How can a small protein hold on to a surface that is part acid, part grease and part bare backbone? That is the problem posed by this site on an HMA domain-containing protein from Micrococcaceae. Helices bearing acidic side chains lie beside hydrophobic residues and a glycine-rich loop, and any polar group buried there needs a partner to replace the water it loses.

The target sequence: MTTHASPASLAAPADDRQDWQTRVLSVPGLDGAAPIGGGCCAIAADDAVREELESWPGITVENIDSAAEIVTVRLQRGESGRLADAVEAVRDLGFPGAGATTL

The starting minibinder, 70 residues forming two helices: QKNKEEIRERYRKYYKKNENQLERLEFILEYLREQASSGDSSYYKEEIERLTKRIRRLYRMKIELKRLLA

A model of the two together, with the target as the first chain:
């Protein structure tokens, strides 16, 4: 079977597949978190989380509930590997317990 | 063609966001490195390490975005 032909490359972005998956991230420590960035350039923690997560196409932050320490994201189909990157990014912001809440 | 341009415009926006974020984070990294070298370095070491990981990830994303825009 010769299915190695990329179906139009990953840029198949011309596709308008609006297939989004909703995933929930648990971010322990987000409630009442100090601004992130240190020094003169710190921004609110929820803004930092949103910015970090949305720096790549295929991840959209639908909601951040800081009090519940939950971040709801939408992942574009075909970009599911982005969830691992998103979790790693949030951990690198200073939330080492961050992770996806549903298997 | 039109759809292709819309998608490229999206990636270009993300590329610009990436550049802006890298610029900001690299500035903060230099600040932290200067603080670590002129004072108590242990407090800054963990922050520098975390920031370096974030910057490295953004460069990987930048390379991928650049490839998608080519």
């Amino acid at each position: 079977m010769t299915t190695h032909a990329s179906p139009a490359s990953l840029a198949a972005p011309a596709d308008d597949r609006q297939d989004w998956q909703t995933r929930v991230l648990s971010v322990p420590g987000l409630d009442g978190a100090a601004p992130i960035g240190g020094g003169c350039c710190a921004i609110a923690a929820d803004d930092a989380v949103r910015e970090e997560l949305e720096s790549w196409p295929g991840i959209t932050v639908e909601n951040i509930d800081s009090a519940a320490e939950i971040v709801t994201v939408r992942l574009q189909r075909g970009e599911s590997g982005r969830l691992a990157d998103a979790v790693e990014a949030v951990r690198d912001l200073g939330f080492p317990g961050a992770g996806a809440t549903t298997l | 063609q039109k759809n292709k341009e819309e998608i490229r415009e999206r990636y270009r926006k993300y590329y610009k966001k990436n550049e802006n974020q890298l610029e900001r984070l690299e500035f903060i990294l230099e600040y932290l490195r200067e603080q670590a070298s002129s004072g108590d370095s242990s407090y800054y070491k963990e922050e520098i390490e975390r920031l370096t990981k974030r910057i490295r990830r953004l460069y990987r994303m930048k390379i991928e975005l650049k490839r998608l825009l080519a």

All structures and outcomes here are computed predictions, untested by experiment. Mutations always refer to the binder, and each trial is made on and compared with the working design, the best so far.

Problem: In trial 1, what do Gln21→Met and Leu65→Val do to the starting design?

Solution: The pair is predicted to be deleterious. Gln21 in the first helix hydrogen-bonds to target Glu52, and Leu65 in the second rests against target Pro57. Methionine cannot donate that bond and valine has less reach, but the variant has no reliable placement to show which matters.

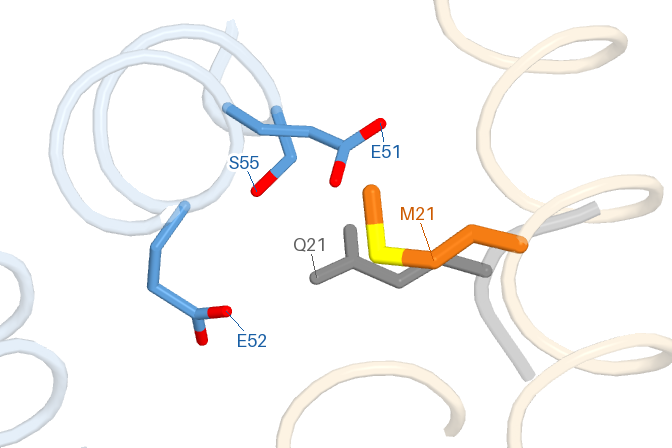
Gln21→Met near target Glu51, Glu52 and Ser55, with the old side chain gray, the new one orange and target residues blue. In every panel, a dashed line is a polar contact in that particular model; the discussion ignores those that don't recur across predictions.

Problem: How do Tyr14→Phe and Arg57→Met fare in trial 2?

Solution: The calculation disfavors them and settles on no clear binding mode. Tyr14 lies against target Ser55 and Pro57, while Arg57 forms salt bridges with target Glu52 and Asp92. Phenylalanine keeps the ring, whereas methionine gives up the charge, a plausible cost between acids. The starting design stays.

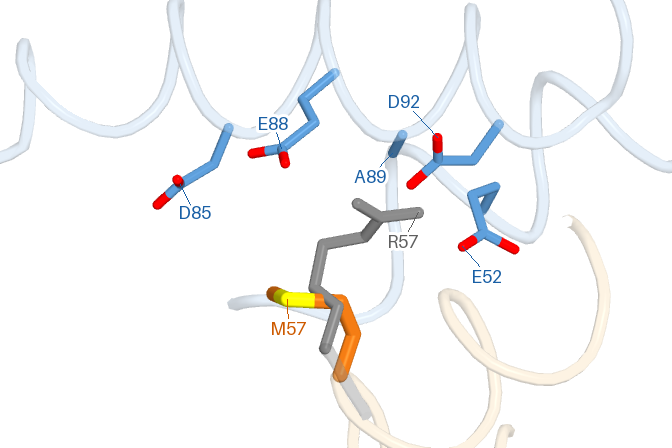
Arg57→Met, overlaid on the earlier pose, near target Glu52, Ala89 and Asp92.

Problem: Trial 3 combines Asn3→Ser, Leu32→Asn and Arg50→Ile. What follows?

Solution: The combination is predicted to be strongly beneficial and becomes the working design. Arg50 only grazed target Asp92 and Gly94, whereas Ile50 packs against target Leu93, a natural hydrophobic match. Asn32 meets target Gly38 where leucine had no stable contact, and position 3 makes none either way. Binder Glu47 also gains a hydrogen bond to the backbone of target Gly38, and Arg10 bonds to target Gln76. The mutations share the credit.

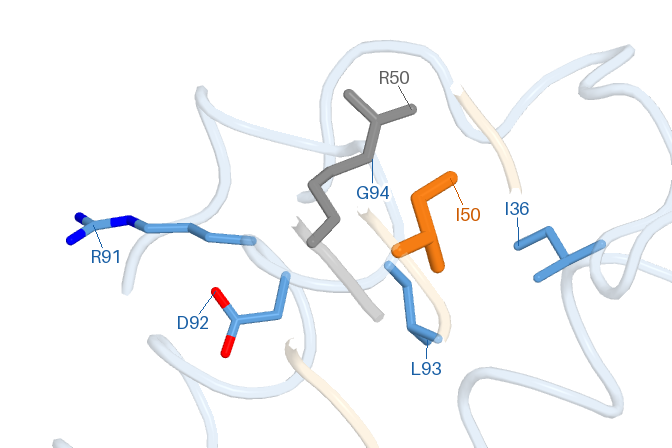
Arg50→Ile near target Asp92, Leu93 and Gly94.

Problem: What comes of Glu47→Gln with Arg54→Trp in trial 4?

Solution: The calculation favors the pair, and both are carried forward. In the second helix, Arg54 formed salt bridges with target Glu51 and Glu52. Tryptophan instead spreads across target Ile43, Ala48, Glu52 and Leu93 and hydrogen-bonds to Glu52, so broader packing may repay the lost charge. Gln47 keeps a backbone hydrogen bond to target Gly37 but drops the one to Gly38. Binder Arg24, Phe27 and Ile28 also gain packing.

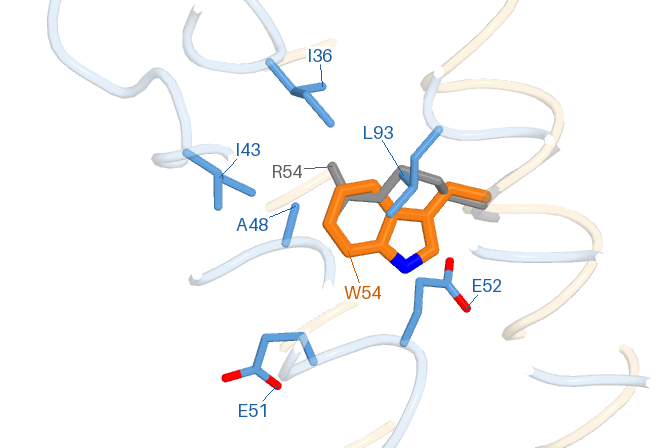
Arg54→Trp among target Ile43, Ala48, Glu52 and Leu93.

Problem: Trial 5 introduces Gln1→Ala, Ile50→Ser and Leu58→Gln. How do they compare?

Solution: They are strongly disfavored. Small, polar Ser50 only brushes target Leu93, where isoleucine packed. Gln58 makes hydrogen bonds to target Glu52 and Ser55 that leucine could not, but binder Arg57 trades its salt bridge with Glu52 for one with target Glu88. Position 1 has no stable contact. The new bonds apparently do not cover the losses.

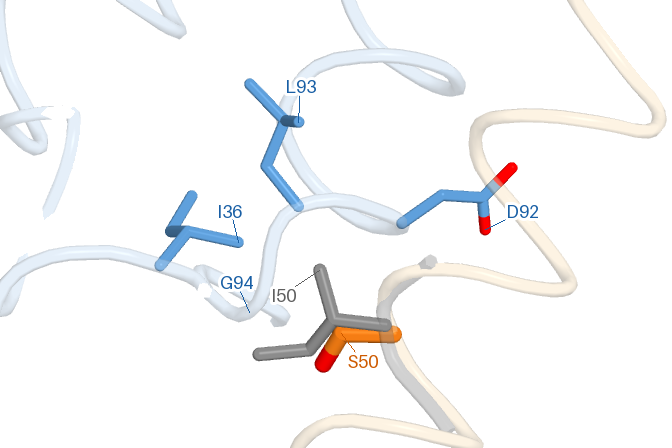
Ile50→Ser near target Asp92, Leu93 and Gly94.

Problem: What is the effect of Tyr11→Arg and Arg57→Met in trial 6?

Solution: A large deleterious effect is predicted, with no dependable model of the complex. The pair removes both the ring lying on target Pro57 and the charge bridging target Glu52 and Asp92. Either loss could be responsible.

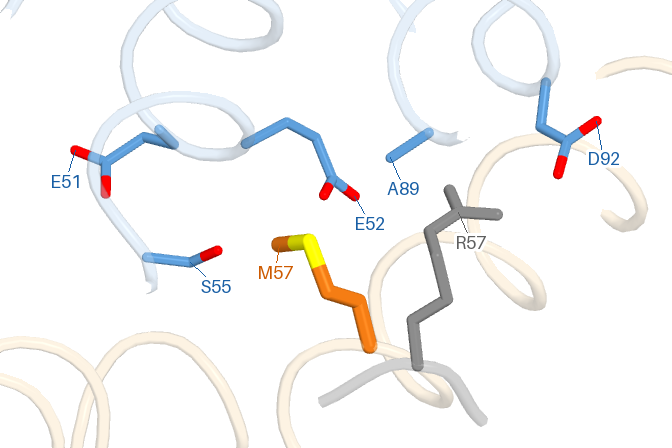
Arg57→Met, superimposed on the earlier pose, near target Glu52, Ser55 and Asp92.

Problem: In trial 7, what happens with Tyr14→Phe and Trp54→Arg?

Solution: The calculation strongly disfavors this variant. Phe14 keeps tyrosine's packing on target Ser55, Trp56 and Pro57. Arg54 recovers its salt bridges with target Glu51 and Glu52 but gives up target Ile43 and Ala48, and binder Arg24 and Ile28 also leave Ile43. This suggests that covering the hydrophobic patch outweighs pairing charges, though the missing hydroxyl at 14 may contribute.

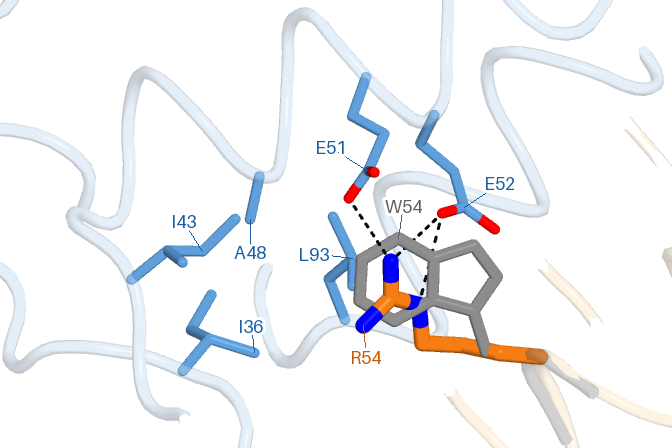
Trp54→Arg among target Ile43, Ala48, Glu51 and Glu52.

Problem: Where do Tyr11→Met, Phe27→Met and Arg57→Tyr lead in trial 8?

Solution: Together they are predicted to be highly deleterious, and the binder's position becomes uncertain. Flexible methionines replace the rings that lay on target Pro57 and Cys41, and tyrosine cannot form Arg57's salt bridges. These costs cannot be separated.

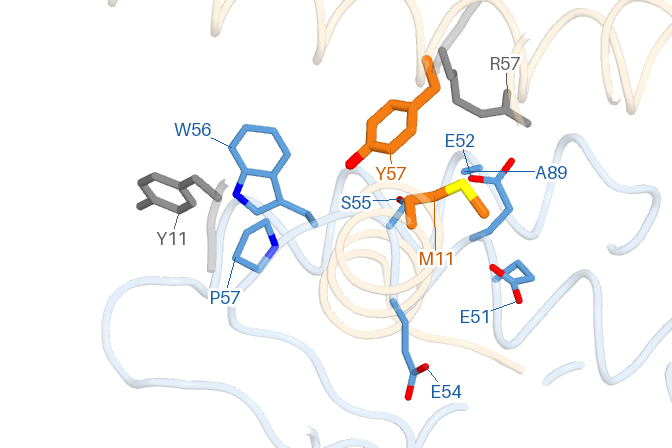
Arg57→Tyr and Tyr11→Met, laid over the earlier pose, near target Glu52, Trp56 and Pro57.

Problem: What do Leu25→Met and Leu65→Asp bring in trial 9?

Solution: The pair is heavily disfavored and yields no trustworthy pose. Leu25 scarcely reaches target Ile43, but Leu65 packs against target Trp56 and Pro57. Aspartate is the likelier culprit, since those rings offer little to compensate a negative charge.

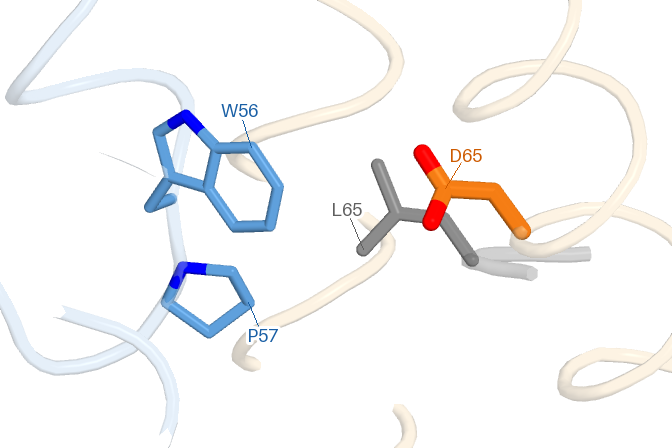
Leu65→Asp beside target Trp56 and Pro57.

Problem: Trial 10 makes Lys2→Arg, Ile50→Glu and Leu68→Gly. What is the result?

Solution: The prediction is strongly deleterious, with no convincing docked arrangement. Lys2 had no lasting contact to lose. Glutamate puts a charge where Ile50 met target Leu93, close to acidic target Asp92. Glycine removes the side chain touching target Trp56 and may loosen the helix end.

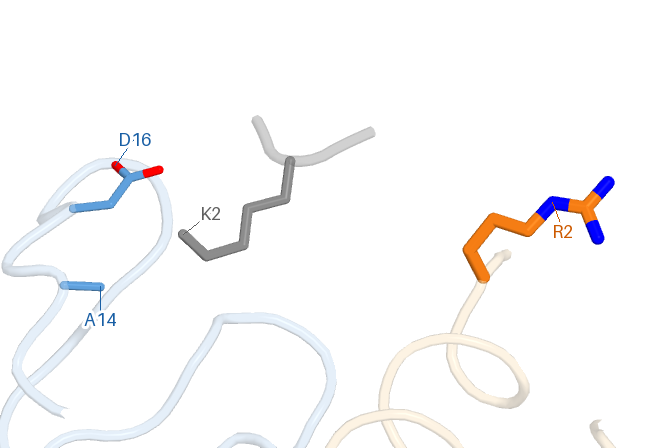
Lys2→Arg, placed on the earlier pose, near target Ala14 and Asp16.

Problem: How does the design respond to Lys2→Trp and Leu65→Val in trial 11?

Solution: The calculation disfavors them by a wide margin. Trp2, in the binder's opening loop, merely skims target Ala14. Val65 loses leucine's contact with target Trp56 and Pro57, probably because it is too short. Binder Tyr14 gains a hydrogen bond to the backbone of target Ser55, without rescuing the variant.

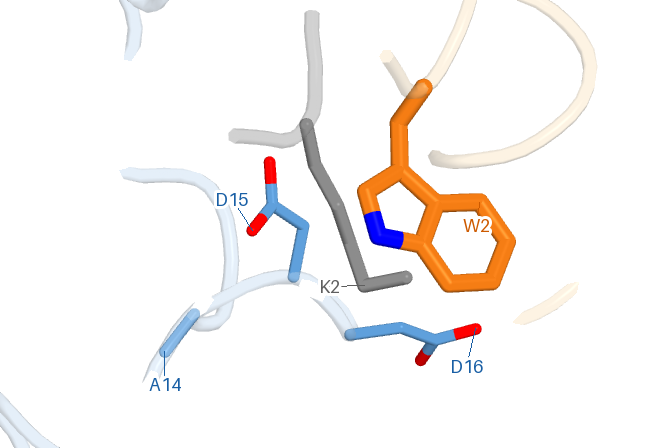
Lys2→Trp near target Ala14, Asp15 and Asp16.

Problem: In trial 12, what do Tyr11→Asp, Arg57→His and Leu68→Phe produce?

Solution: The set is predicted to be very deleterious. Asp11 hardly touches target Pro57, and Phe68 loses leucine's hold on target Trp56. His57 still meets target Ala89 and hydrogen-bonds to Asp92 but, being shorter and mostly neutral, forms no salt bridge. Binder Arg10 pairs with target Glu79 yet also approaches the like charge of target Arg82.

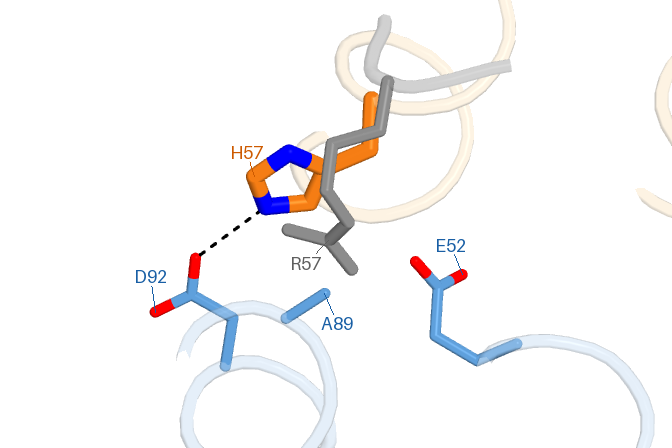
Arg57→His near target Glu52, Ala89 and Asp92.

Problem: What about Tyr14→Leu with Ile50→Met in trial 13?

Solution: These are strongly disfavored. Leu14 retains target Pro57 but loses Ser55 and Trp56, which the broad ring covered. Met50 keeps target Leu93 and adds Ile36, while binder Gln47 stops packing on target Gly37. The smaller footprint at 14 is a plausible cause, though it is not tested alone.

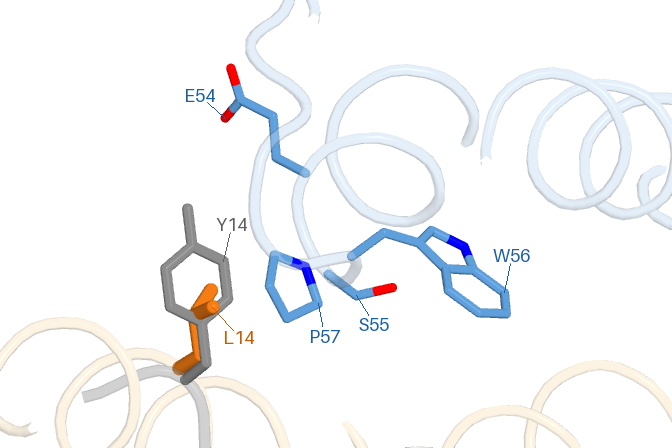
Tyr14→Leu near target Ser55, Trp56 and Pro57.

Problem: Trial 14 pairs Arg24→Tyr with Gln47→Asn. How does it rank?

Solution: The change is predicted to be deleterious. Tyr24 packs on target Ile43 as arginine did. Asn47, a carbon shorter than glutamine, still touches target Gly37 but loses the backbone hydrogen bond, so reach may matter here. Binder Ile28 also leaves target Cys41, and new contacts with target Pro35 and Ile36 do not tip the balance.

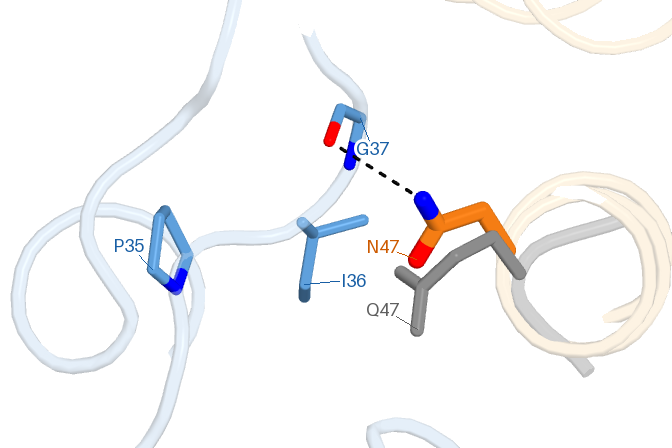
Gln47→Asn beside target Pro35, Ile36 and Gly37.

Problem: What follows from Tyr11→Leu, Leu25→Gln and Asn32→Tyr in trial 15?

Solution: The calculation is strongly against them and leaves the pose unresolved. Position 11 loses its ring on target Pro57, and marginal position 25 turns polar. Bulky tyrosine replaces an asparagine that hydrogen-bonds to the backbone of target Gly37, and may fit that loop poorly.

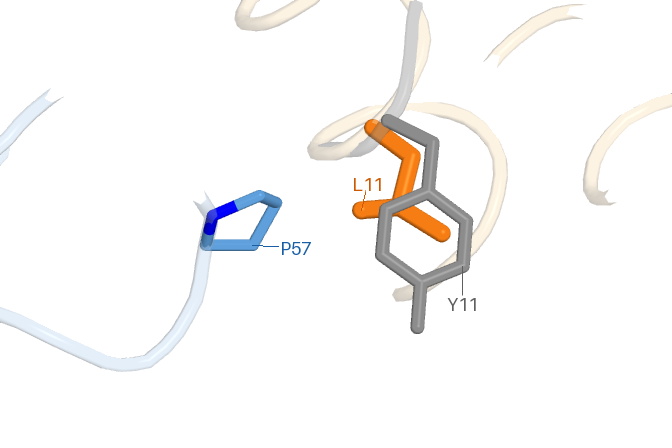
Tyr11→Leu, overlaid on the earlier pose, beside target Pro57.

Problem: In trial 16, how do Asn32→His and Leu68→Met perform?

Solution: They are disfavored. His32 still packs on target Gly37, but the backbone hydrogen bond moves from Gly37 to Gly38. Binder Ile28, Tyr31 and Tyr43 lose packing on these glycines, suggesting that the larger side chain disturbs the fit. Met68 lacks leucine's steady contact with target Trp56.

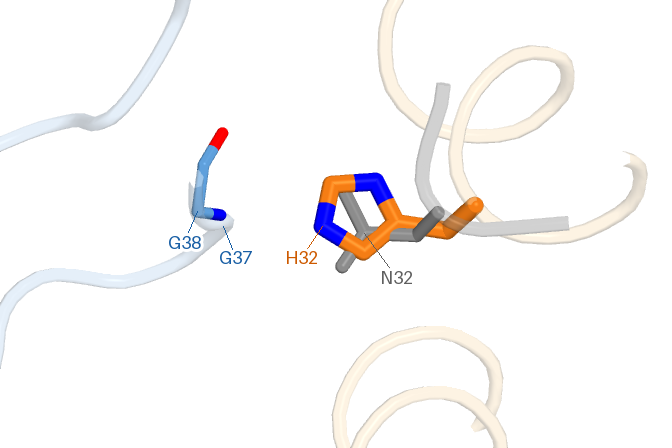
Asn32→His beside target Gly37 and Gly38.

Problem: Trial 17 brings Asn32→Lys, Gln47→His and Met61→Gln. What do they do?

Solution: Their predicted effect is severely deleterious, and no reliable complex emerges. Both amides bonded to the backbone of target Gly37 are replaced at once, and polar glutamine displaces the methionine lying on target Ser55 and Trp56. Any of these could weaken the fit.

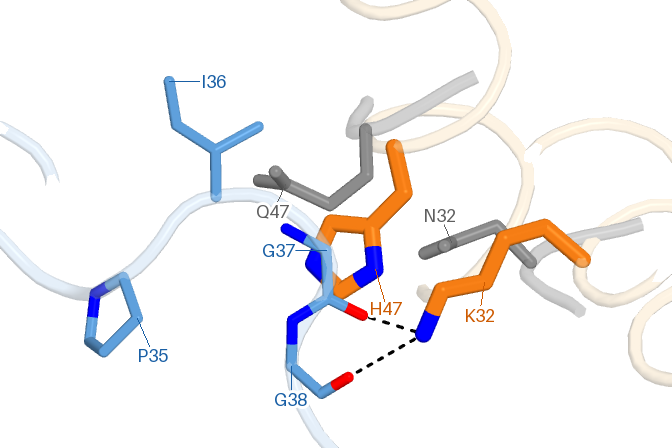
Asn32→Lys and Gln47→His near target Ile36, Gly37 and Gly38.

Problem: What is the outcome of Gln21→Ser and Leu68→Met in trial 18?

Solution: The pair is predicted to be beneficial, and both mutations are kept. Gln21 by now only grazes target Ile43 and Glu51, whereas Ser21 hydrogen-bonds to Glu51. Binder Trp54 gains packing on Glu51, and Arg57 packs on target Glu52 and bonds to Ser55. Met68 again loses touch with target Trp56, so serine is the likelier source of the gain, perhaps by allowing a closer fit.

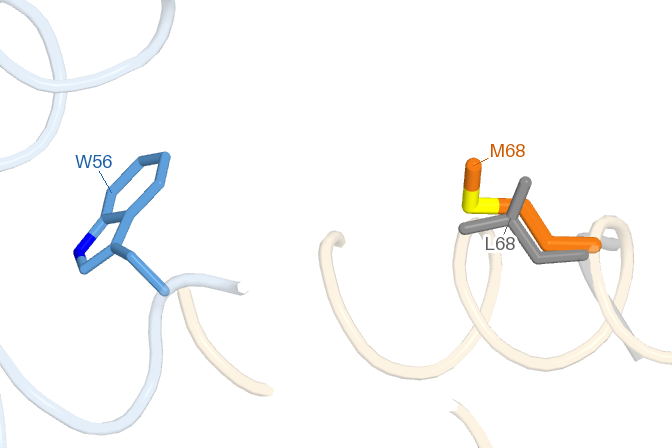
Leu68→Met near target Trp56.

The best design overall comes from trial 18. It carries Asn3→Ser, Gln21→Ser, Leu32→Asn, Glu47→Gln, Ile50 in place of Arg50, Arg54→Trp and Leu68→Met, and the calculation favors it strongly over the start, with a confidently predicted interface.

Its sequence: QKSKEEIRERYRKYYKKNENSLERLEFILEYNREQASSGDSSYYKEQIEILTKWIRRLYRMKIELKRMLA

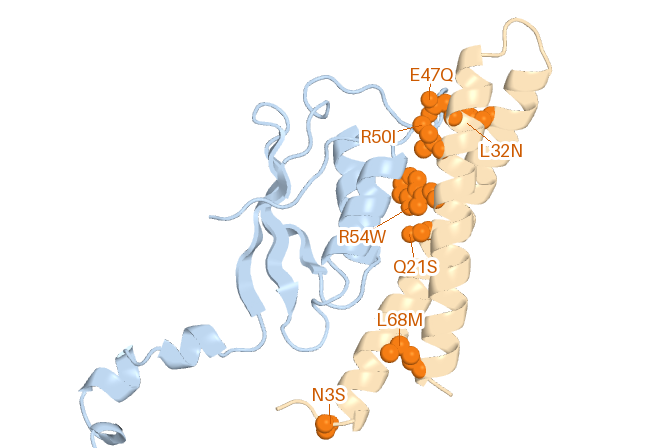
The whole final complex, with the target pale blue, the binder pale orange and side chains that differ from the start as orange spheres.

What does this target want from a binder? Since mutations always come in groups, the preference at each position is an inference. At the center, the predictions favor tryptophan at 54, covering target Ile43, Ala48 and Leu93 while bonding to Glu52, with hydrophobic isoleucine at 50 against Leu93. For the target's acids they favor arginine at 57 toward Glu52, and serine at 21 and arginine at 24 toward Glu51.

Along the glycine-rich loop, the predictions favor neutral amides that reach the backbone of target Gly37, asparagine at 32 and glutamine at 47, with binder Phe27 and Ile28 on target Cys41. Around target Trp56 and Pro57, they favor tyrosines at 11 and 14, methionine at 61 and leucine at 65.

They disfavor variants that remove the rings at 11 or 14, neutralize 57, make 50 polar, enlarge 32, or shorten or charge 65. Extra hydrogen bonds or salt bridges are not expected to make up for lost hydrophobic packing.